# Antibody Fv design against a DUF3806 domain-containing protein from an Acidobacteriota bacterium

Target sequence: MNQLKAIEENAELVINGVGRMCGVQLDYDEKSVEWLDGYIKRNRKDFDEKTVEKMTNILGSFLGECIRRNFGGEWKISENGFGIIFDSKNAVYPFAKTEKHLRNGSEDSIVGLYKMIPVVFNK

Starting Fv, with the heavy and light chains each numbered sequentially: VH: DVQLQESGPSLVKPSQTLSLTCSVTGDSITREPWSWIRKFPGNRLEYMGFVTYTGNAYYNPSLKSRISITRDTSKNQYYLDLNSVTTEDTATYYCANHNLDYWGQGTLVTVSA VL: DIVLTQSPATLSVTPGNSVSLSCRASQSIFDFLHWYQQKSHESPRLLIKYATTLESGIPSRFSGSGSGTDFTLSINSVETEDFGMYFCQQRESRIPTFGGGTKLEIK

Computed backbone of the complex, before any changes:
Amino acid sequence: MNQLKAIEENAELVINGVGRMCGVQLDYDEKSVEWLDGYIKRNRKDFDEKTVEKMTNILGSFLGECIRRNFGGEWKISENGFGIIFDSKNAVYPFAKTEKHLRNGSEDSIVGLYKMIPVVFNK
Amino acid sequence: DVQLQESGPSLVKPSQTLSLTCSVTGDSITREPWSWIRKFPGNRLEYMGFVTYTGNAYYNPSLKSRISITRDTSKNQYYLDLNSVTTEDTATYYCANHNLDYWGQGTLVTVSA
Amino acid sequence: DIVLTQSPATLSVTPGNSVSLSCRASQSIFDFLHWYQQKSHESPRLLIKYATTLESGIPSRFSGSGSGTDFTLSINSVETEDFGMYFCQQRESRIPTFGGGTKLEIK
């Protein structure tokens, strides 16, 4: 199974599916992550377990591609899970973060993760 | 399949700006960050910097006041400008993706009066 | 800056024999080391990522080992197509650095 191809396809579903359905033009940028943060806030309580799993995969892929395309790094399976690895000290796990946002709400915000990267990783 | 091609002058005079273009075919430059690397006579490689999807660039500190990397997504191209060159900037210049999986063929640029 | 020191500078080998190329980092780079080959008049080609992971399409006679500061590229039964330059590269820092290279030449 080509996990990277699936990630790219799922990320495109955000732009071509969620964006089209909601009448918003999305792109791989911070502004779109901010919009999706709001989308999760507005809709997450209506999602059943199957939908949370599906949205985790789709939105997690999109978040990860925004990060990779704008800050670099590489998708990699590591001892701490599947994520985007920058170096020995700096990694992010977009699927885990997206799932927490869907389940727990704004204390686990996807836009919070996105904005901390240039500050914390300062590369 | 992704292909990268460097283009630009092969001879530049000292104090001028070296300007190169990387043309990318087979995929969109929006799918990942893109880099410039150079190889000096004597086989020393130097990573110069990269440009991101949104147009932000990150540079080797040794070059930071002289270097600019930009892109034009409508042409599927990205560019290197290196200001105030000296003979020490004579090198083969390569474009490549961020992870350095795909490289162009390289273009020799000589800086000479 | 993280300095990578490659040795030897030149390695002469008869095809069919095996060789090992060394790369030493000035500080730990964990496994964030990659190996490239560059033949005459060609662009660098990625051989090995993360010290040990062979890239798709690279012959199995190439292997990598090491972690931390000491790394080795091994070529089992060198073929005539393997002669050229070999560079190590680290990505532990945001700006990668390269070793000075090892020239593999026919004995």

All structures and binding outcomes here are computational predictions, and none has been measured.

## Aromatic residues of the light chain

The first variant combines light Phe32Ser and light Tyr50Phe, and it ranks far below the starting design. In that design, Phe32 in CDR-L1 rests against target Ile85, Asp87 and Ser88. Tyr50 in CDR-L2 lies against target Glu74 and Lys76 and hydrogen bonds to Glu74. Serine offers much less packing surface, and phenylalanine lacks the hydroxyl for that bond. The variant cannot be placed on the target with confidence, so either loss, or both, could be responsible. The starting design remains the baseline.

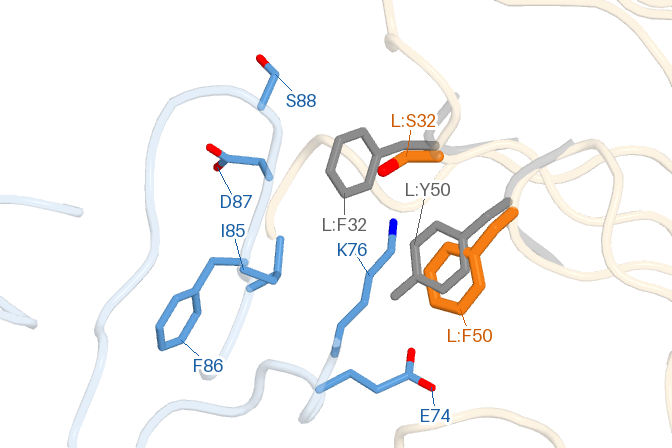
Light Phe32Ser and Tyr50Phe laid onto the baseline pose near target Glu74, Lys76 and Ile85 to Ser88, with old side chains in gray, new ones in orange and target residues in blue. The close-ups each come from a single predicted structure, whose polar contacts are dashed; only those that persist from model to model count as bonds in the text.

## The CDR-H1 and CDR-H2 loops

With heavy Thr30Arg and heavy Glu32Gly, predicted binding is stronger. Thr30 in CDR-H1 offers only a backbone hydrogen bond with target Arg69. Arg30 keeps that bond, forms salt bridges with target Glu12 and Asp27, and packs against target Tyr28. Reaching two acidic side chains seems to outweigh sitting near the positive charge of Arg69. Position 32 hardly meets the target as either glutamate or glycine, so the arginine is the likelier cause, though it is not tested alone. Both mutations enter the baseline.

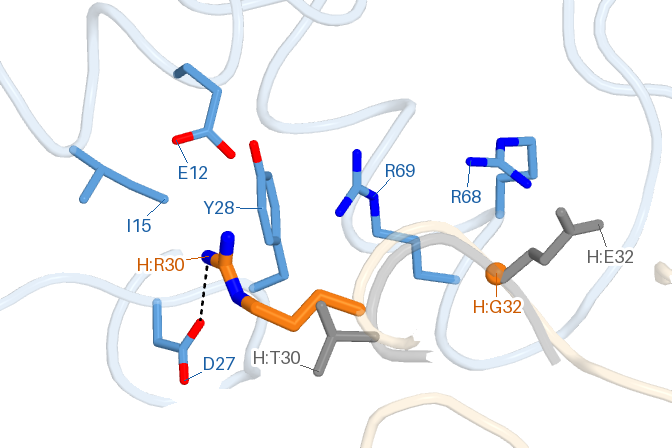
Heavy Thr30Arg and Glu32Gly with target Glu12, Asp27, Tyr28, Arg68 and Arg69.

Heavy Arg30Thr, Gly32Gln and Asn99Tyr together give a predicted loss. Back at threonine, position 30 gives up both salt bridges and only grazes target Arg69, while Gln32 stays as peripheral as glycine. In CDR-H3, Tyr99 does more than the asparagine, which scarcely reaches target Glu74: it lies along target Gly72, Gly73 and Glu74 and hydrogen bonds to the Gly73 backbone. The missing salt bridges plausibly cost more than these contacts return, and the baseline is unchanged.

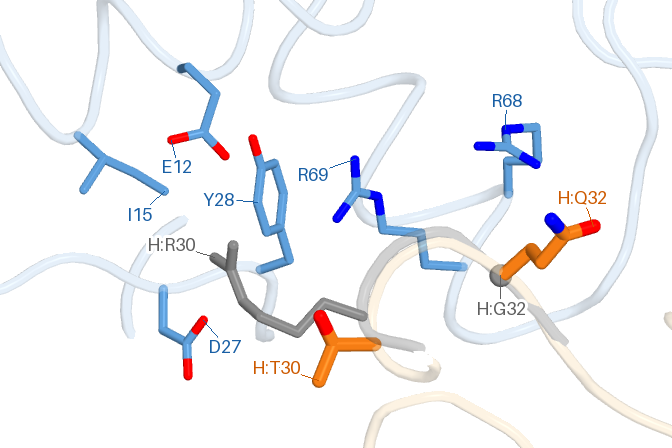
Heavy Arg30Thr and Gly32Gln beside target Glu12, Asp27, Tyr28, Arg68 and Arg69.

Computed binding goes down with heavy Arg31Lys and Gly32Trp. Arg31 forms a salt bridge with target Glu8, makes a backbone hydrogen bond with target Arg68 and leans on target Arg69, whereas Lys31 only brushes these residues. Trp32 gains no real contact despite its size. In CDR-H2, heavy Tyr53 loses its hold on Arg69 and heavy Thr54 its backbone bond with target Asn70. A bulky residue may be displacing both loops, but the two mutations cannot be separated here, and neither is kept.

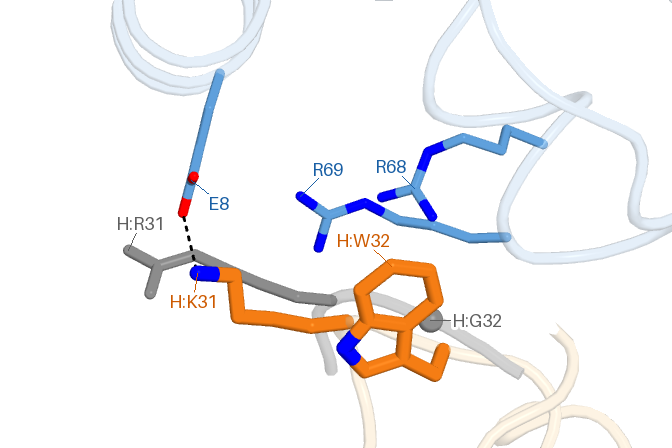
Heavy Arg31Lys and Gly32Trp next to target Glu8, Arg68 and Arg69.

Heavy Thr52Tyr alone is expected to hurt binding badly. Thr52 in CDR-H2 packs against target Asn70. The tyrosine does too, and also reaches target Phe71, hydrogen bonding to its backbone. However, heavy Tyr53 stops packing on target Arg69, and heavy Thr54 loses its backbone bond with Asn70. The ring appears to win its own contacts at the expense of the loop's fit, so threonine stays.

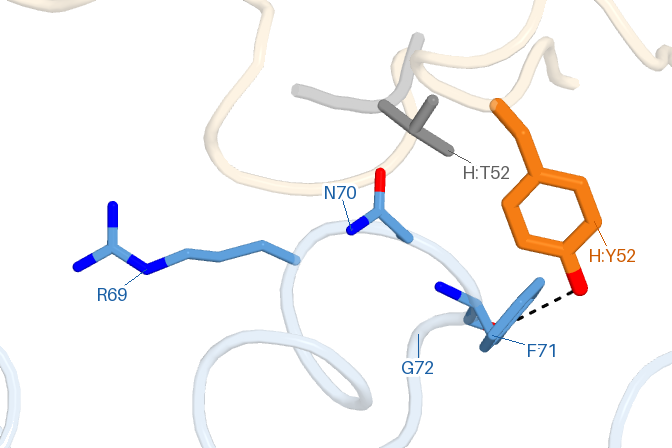
Heavy Thr52Tyr against target Arg69, Asn70, Phe71 and Gly72.

A variant carrying heavy Gly32Glu, heavy Tyr53Val and light Glu92Gln ranks much lower. In the baseline, Tyr53 hydrogen bonds to target Asp27, packs against target Asp27, Tyr28 and Arg69, and pairs backbone to backbone with Arg69. Valine has neither its reach nor its hydroxyl. Glu92 in CDR-L3 hydrogen bonds to target Ser88 but sits near the negative charge of target Asp87, a repulsion that glutamine would in principle remove. Glu32 simply restores the starting residue. No reliable complex emerges to show which change matters, and all three are dropped.

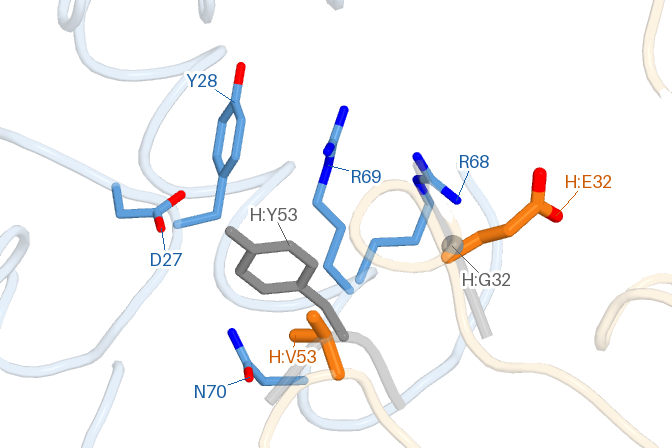
Heavy Tyr53Val and Gly32Glu near target Asp27, Tyr28 and Arg68 to Asn70.

Heavy Pro33Ala brings a large predicted loss by itself. Pro33 in CDR-H1 packs against target Arg69, and with alanine the binding pose becomes uncertain. One packing contact seems too little to explain this. Proline also restricts the backbone, so it may hold the loop in the shape its neighbours need. The baseline keeps it.

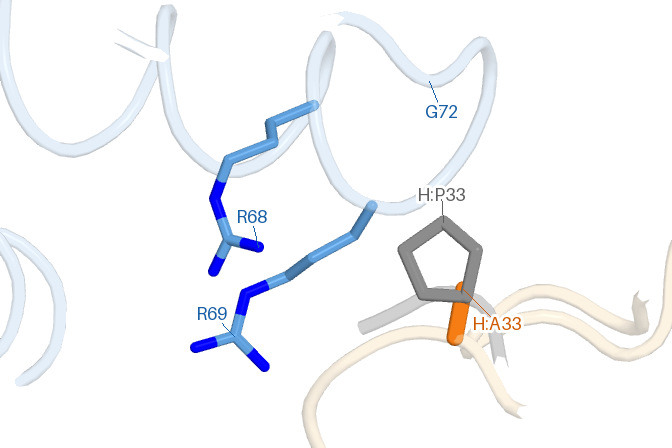
Heavy Pro33Ala beside target Arg68, Arg69 and Gly72.

Predicted binding is much weaker with heavy Tyr53Ala. Alanine retains the backbone pairing and packing with target Arg69 but loses the tyrosine's contacts with target Asp27 and Tyr28. CDR-H1 also rearranges: heavy Arg31 takes over from heavy Arg30 the salt bridge with target Glu12, the packing on Tyr28 and the backbone bond with Arg69. The tyrosine, which stays, probably both binds the target and helps position the adjacent loop.

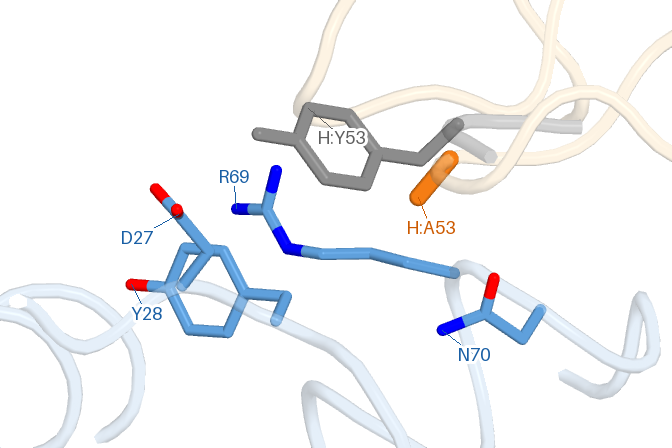
Heavy Tyr53Ala with target Asp27, Tyr28, Arg69 and Asn70.

## CDR-H3 and the other heavy-chain loops

Heavy His98Tyr ranks higher than the baseline. Both residues at this CDR-H3 position pack on target Gly72, and the variant adds a contact between light Arg94 and target Phe121. Glycine has no side chain and leaves backbone exposed, which a larger flat ring may cover better. The contacts at position 98 do not themselves reveal a difference. Tyr98 is carried forward.

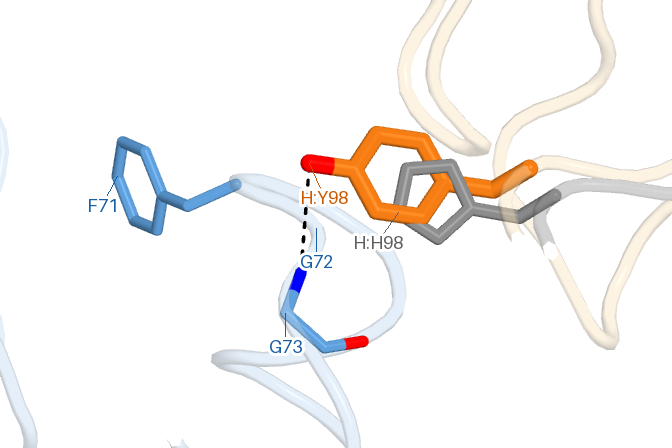
Heavy His98Tyr facing target Phe71, Gly72 and Gly73.

Pairing heavy Pro33Lys with heavy Tyr53Asp sends computed binding sharply down. Both original residues pack against target Arg69, and Tyr53 also bonds to target Asp27. In the baseline geometry, lysine would bring a positive charge near Arg69 and aspartate a negative one near Asp27. The variant has no dependable pose, so these repulsions are conjecture, and losing either original side chain is already costly in the alanine variants. Neither mutation is adopted.

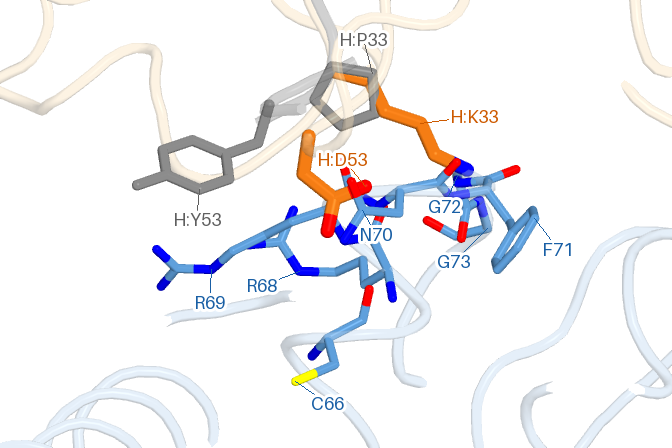
Heavy Pro33Lys and Tyr53Asp laid onto the baseline pose near target Cys66 and Arg68 to Gly73.

Heavy Arg31Lys, Thr54Gln and Asn99Tyr yield a predicted gain. Lys31 keeps the salt bridge with target Glu8, though not the backbone bond with target Arg68. Gln54 keeps the backbone bond with target Asn70 and trades threonine's other hydrogen bond there for packing on Asn70 and target Asp29. Where Asn99 made only glancing contact, Tyr99 packs on target Gly73 and Glu74 and hydrogen bonds to Arg68 and the Gly73 backbone. Light Arg94 also gains a bond to the backbone of target Phe121.

Lys31 and Tyr99 each appeared earlier in a variant that ranked lower, which shows how a combined result can mislead about one of its parts. No single mutation can be credited here either, and all three join the baseline.

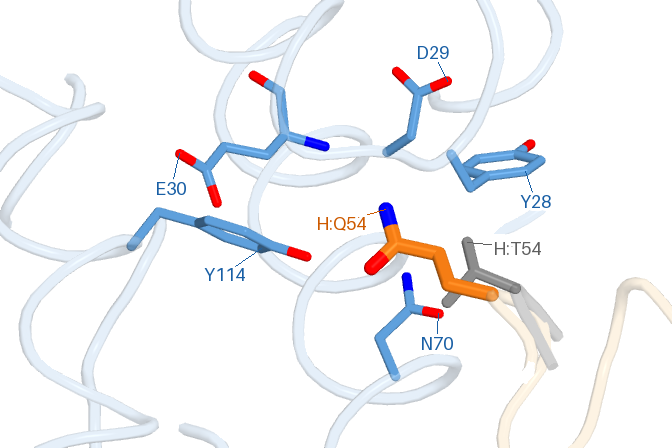
Heavy Thr54Gln near target Tyr28, Asp29, Glu30, Asn70 and Tyr114.

Heavy Tyr98Thr is expected to weaken binding greatly. Threonine loses the packing on target Gly72 and finds no stable partner. Heavy Tyr99 stops packing on target Gly73, and light Arg94 loses its bond with target Phe121. New contacts elsewhere, including a salt bridge between light Asp31 and target Lys76, evidently do not compensate. Taken with the histidine comparison, this suggests that position 98 needs a ring to reach the target, and Tyr98 remains.

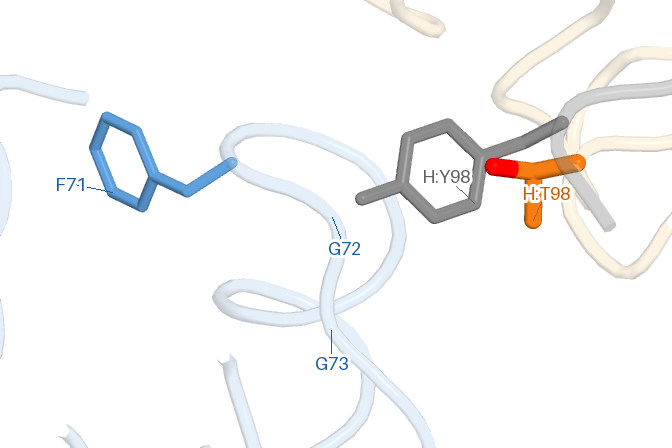
Heavy Tyr98Thr opposite target Phe71, Gly72 and Gly73.

The combination of heavy Lys31Trp, Thr52His and Tyr53Trp falls far down the ranking. Trp31 cannot form the lysine's salt bridge with target Glu8, His52 puts a ring where threonine fits against target Asn70, and Trp53 lacks the hydroxyl suited to target Asp27. Crowding is a reasonable guess, but the modelled complex is too uncertain to show it. The baseline stands.

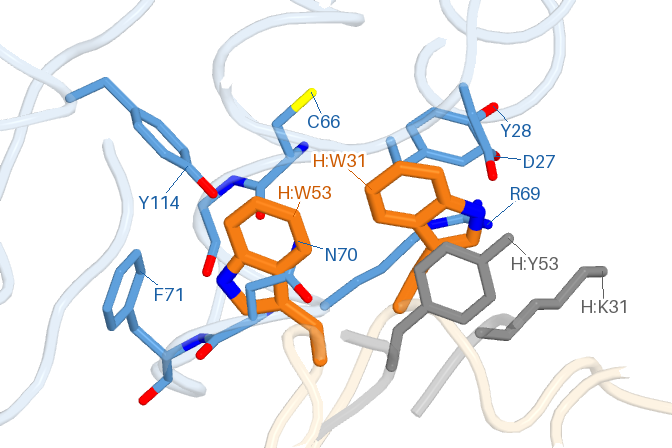
Heavy Tyr53Trp and Lys31Trp laid onto the baseline pose near target Asp27, Tyr28, Arg69 and Asn70.

## CDR-L3 and the target's C-terminal end

Light Arg94Met lowers predicted binding. Arg94 packs against target Phe121 and hydrogen bonds to its backbone, while methionine only skims target Asn122 and Lys123. Light Glu92 also loses its packing on target Ser88, although heavy Gln54 gains a bond with target Asn70. Methionine is long but has no side-chain hydrogen bond donor, which probably explains why it cannot stand in for arginine. The mutation is not kept.

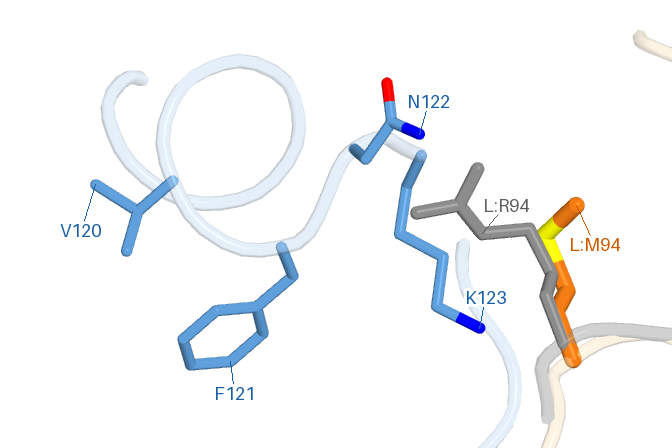
Light Arg94Met beside target Val120, Phe121, Asn122 and Lys123.

## The interface as a whole

The best design carries heavy Thr30Arg, Arg31Lys, Glu32Gly, Thr54Gln, His98Tyr and Asn99Tyr, with the light chain unchanged. It ranks far above the start, and its interface is predicted with confidence.

Final sequence: VH: DVQLQESGPSLVKPSQTLSLTCSVTGDSIRKGPWSWIRKFPGNRLEYMGFVTYQGNAYYNPSLKSRISITRDTSKNQYYLDLNSVTTEDTATYYCANYYLDYWGQGTLVTVSA VL: DIVLTQSPATLSVTPGNSVSLSCRASQSIFDFLHWYQQKSHESPRLLIKYATTLESGIPSRFSGSGSGTDFTLSINSVETEDFGMYFCQQRESRIPTFGGGTKLEIK

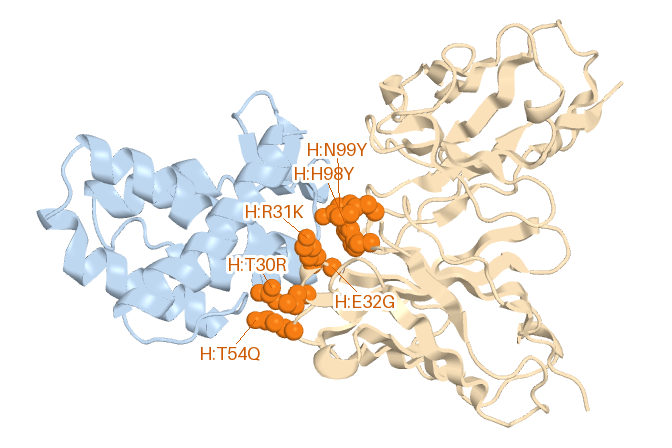
The final complex, with the target in pale blue, the binder in pale orange and side chains that differ from the start as orange spheres.

The predictions favor positive side chains at heavy 30 and 31, facing target Glu12, Asp27 and Glu8. Around target Arg69 and Asn70, they favor proline at heavy 33, a compact threonine at heavy 52 and tyrosine at heavy 53, each supported by a single mutation. The glycine-rich stretch from target Gly72 to Glu74 suits tyrosine at heavy 98 and probably at heavy 99. The evidence for Tyr99, Gly32 and Gln54 in the heavy chain comes only from combinations.

On the light chain, the predictions favor arginine at 94 for its hydrogen bond to target Phe121. They also favor keeping the Phe32 and Tyr50 pair against target Ile85 to Ser88, Glu74 and Lys76. They argue against adding bulk at heavy 52, shrinking heavy 53 or 98, replacing heavy Pro33, and any new contact that unseats the neighbouring loop residues.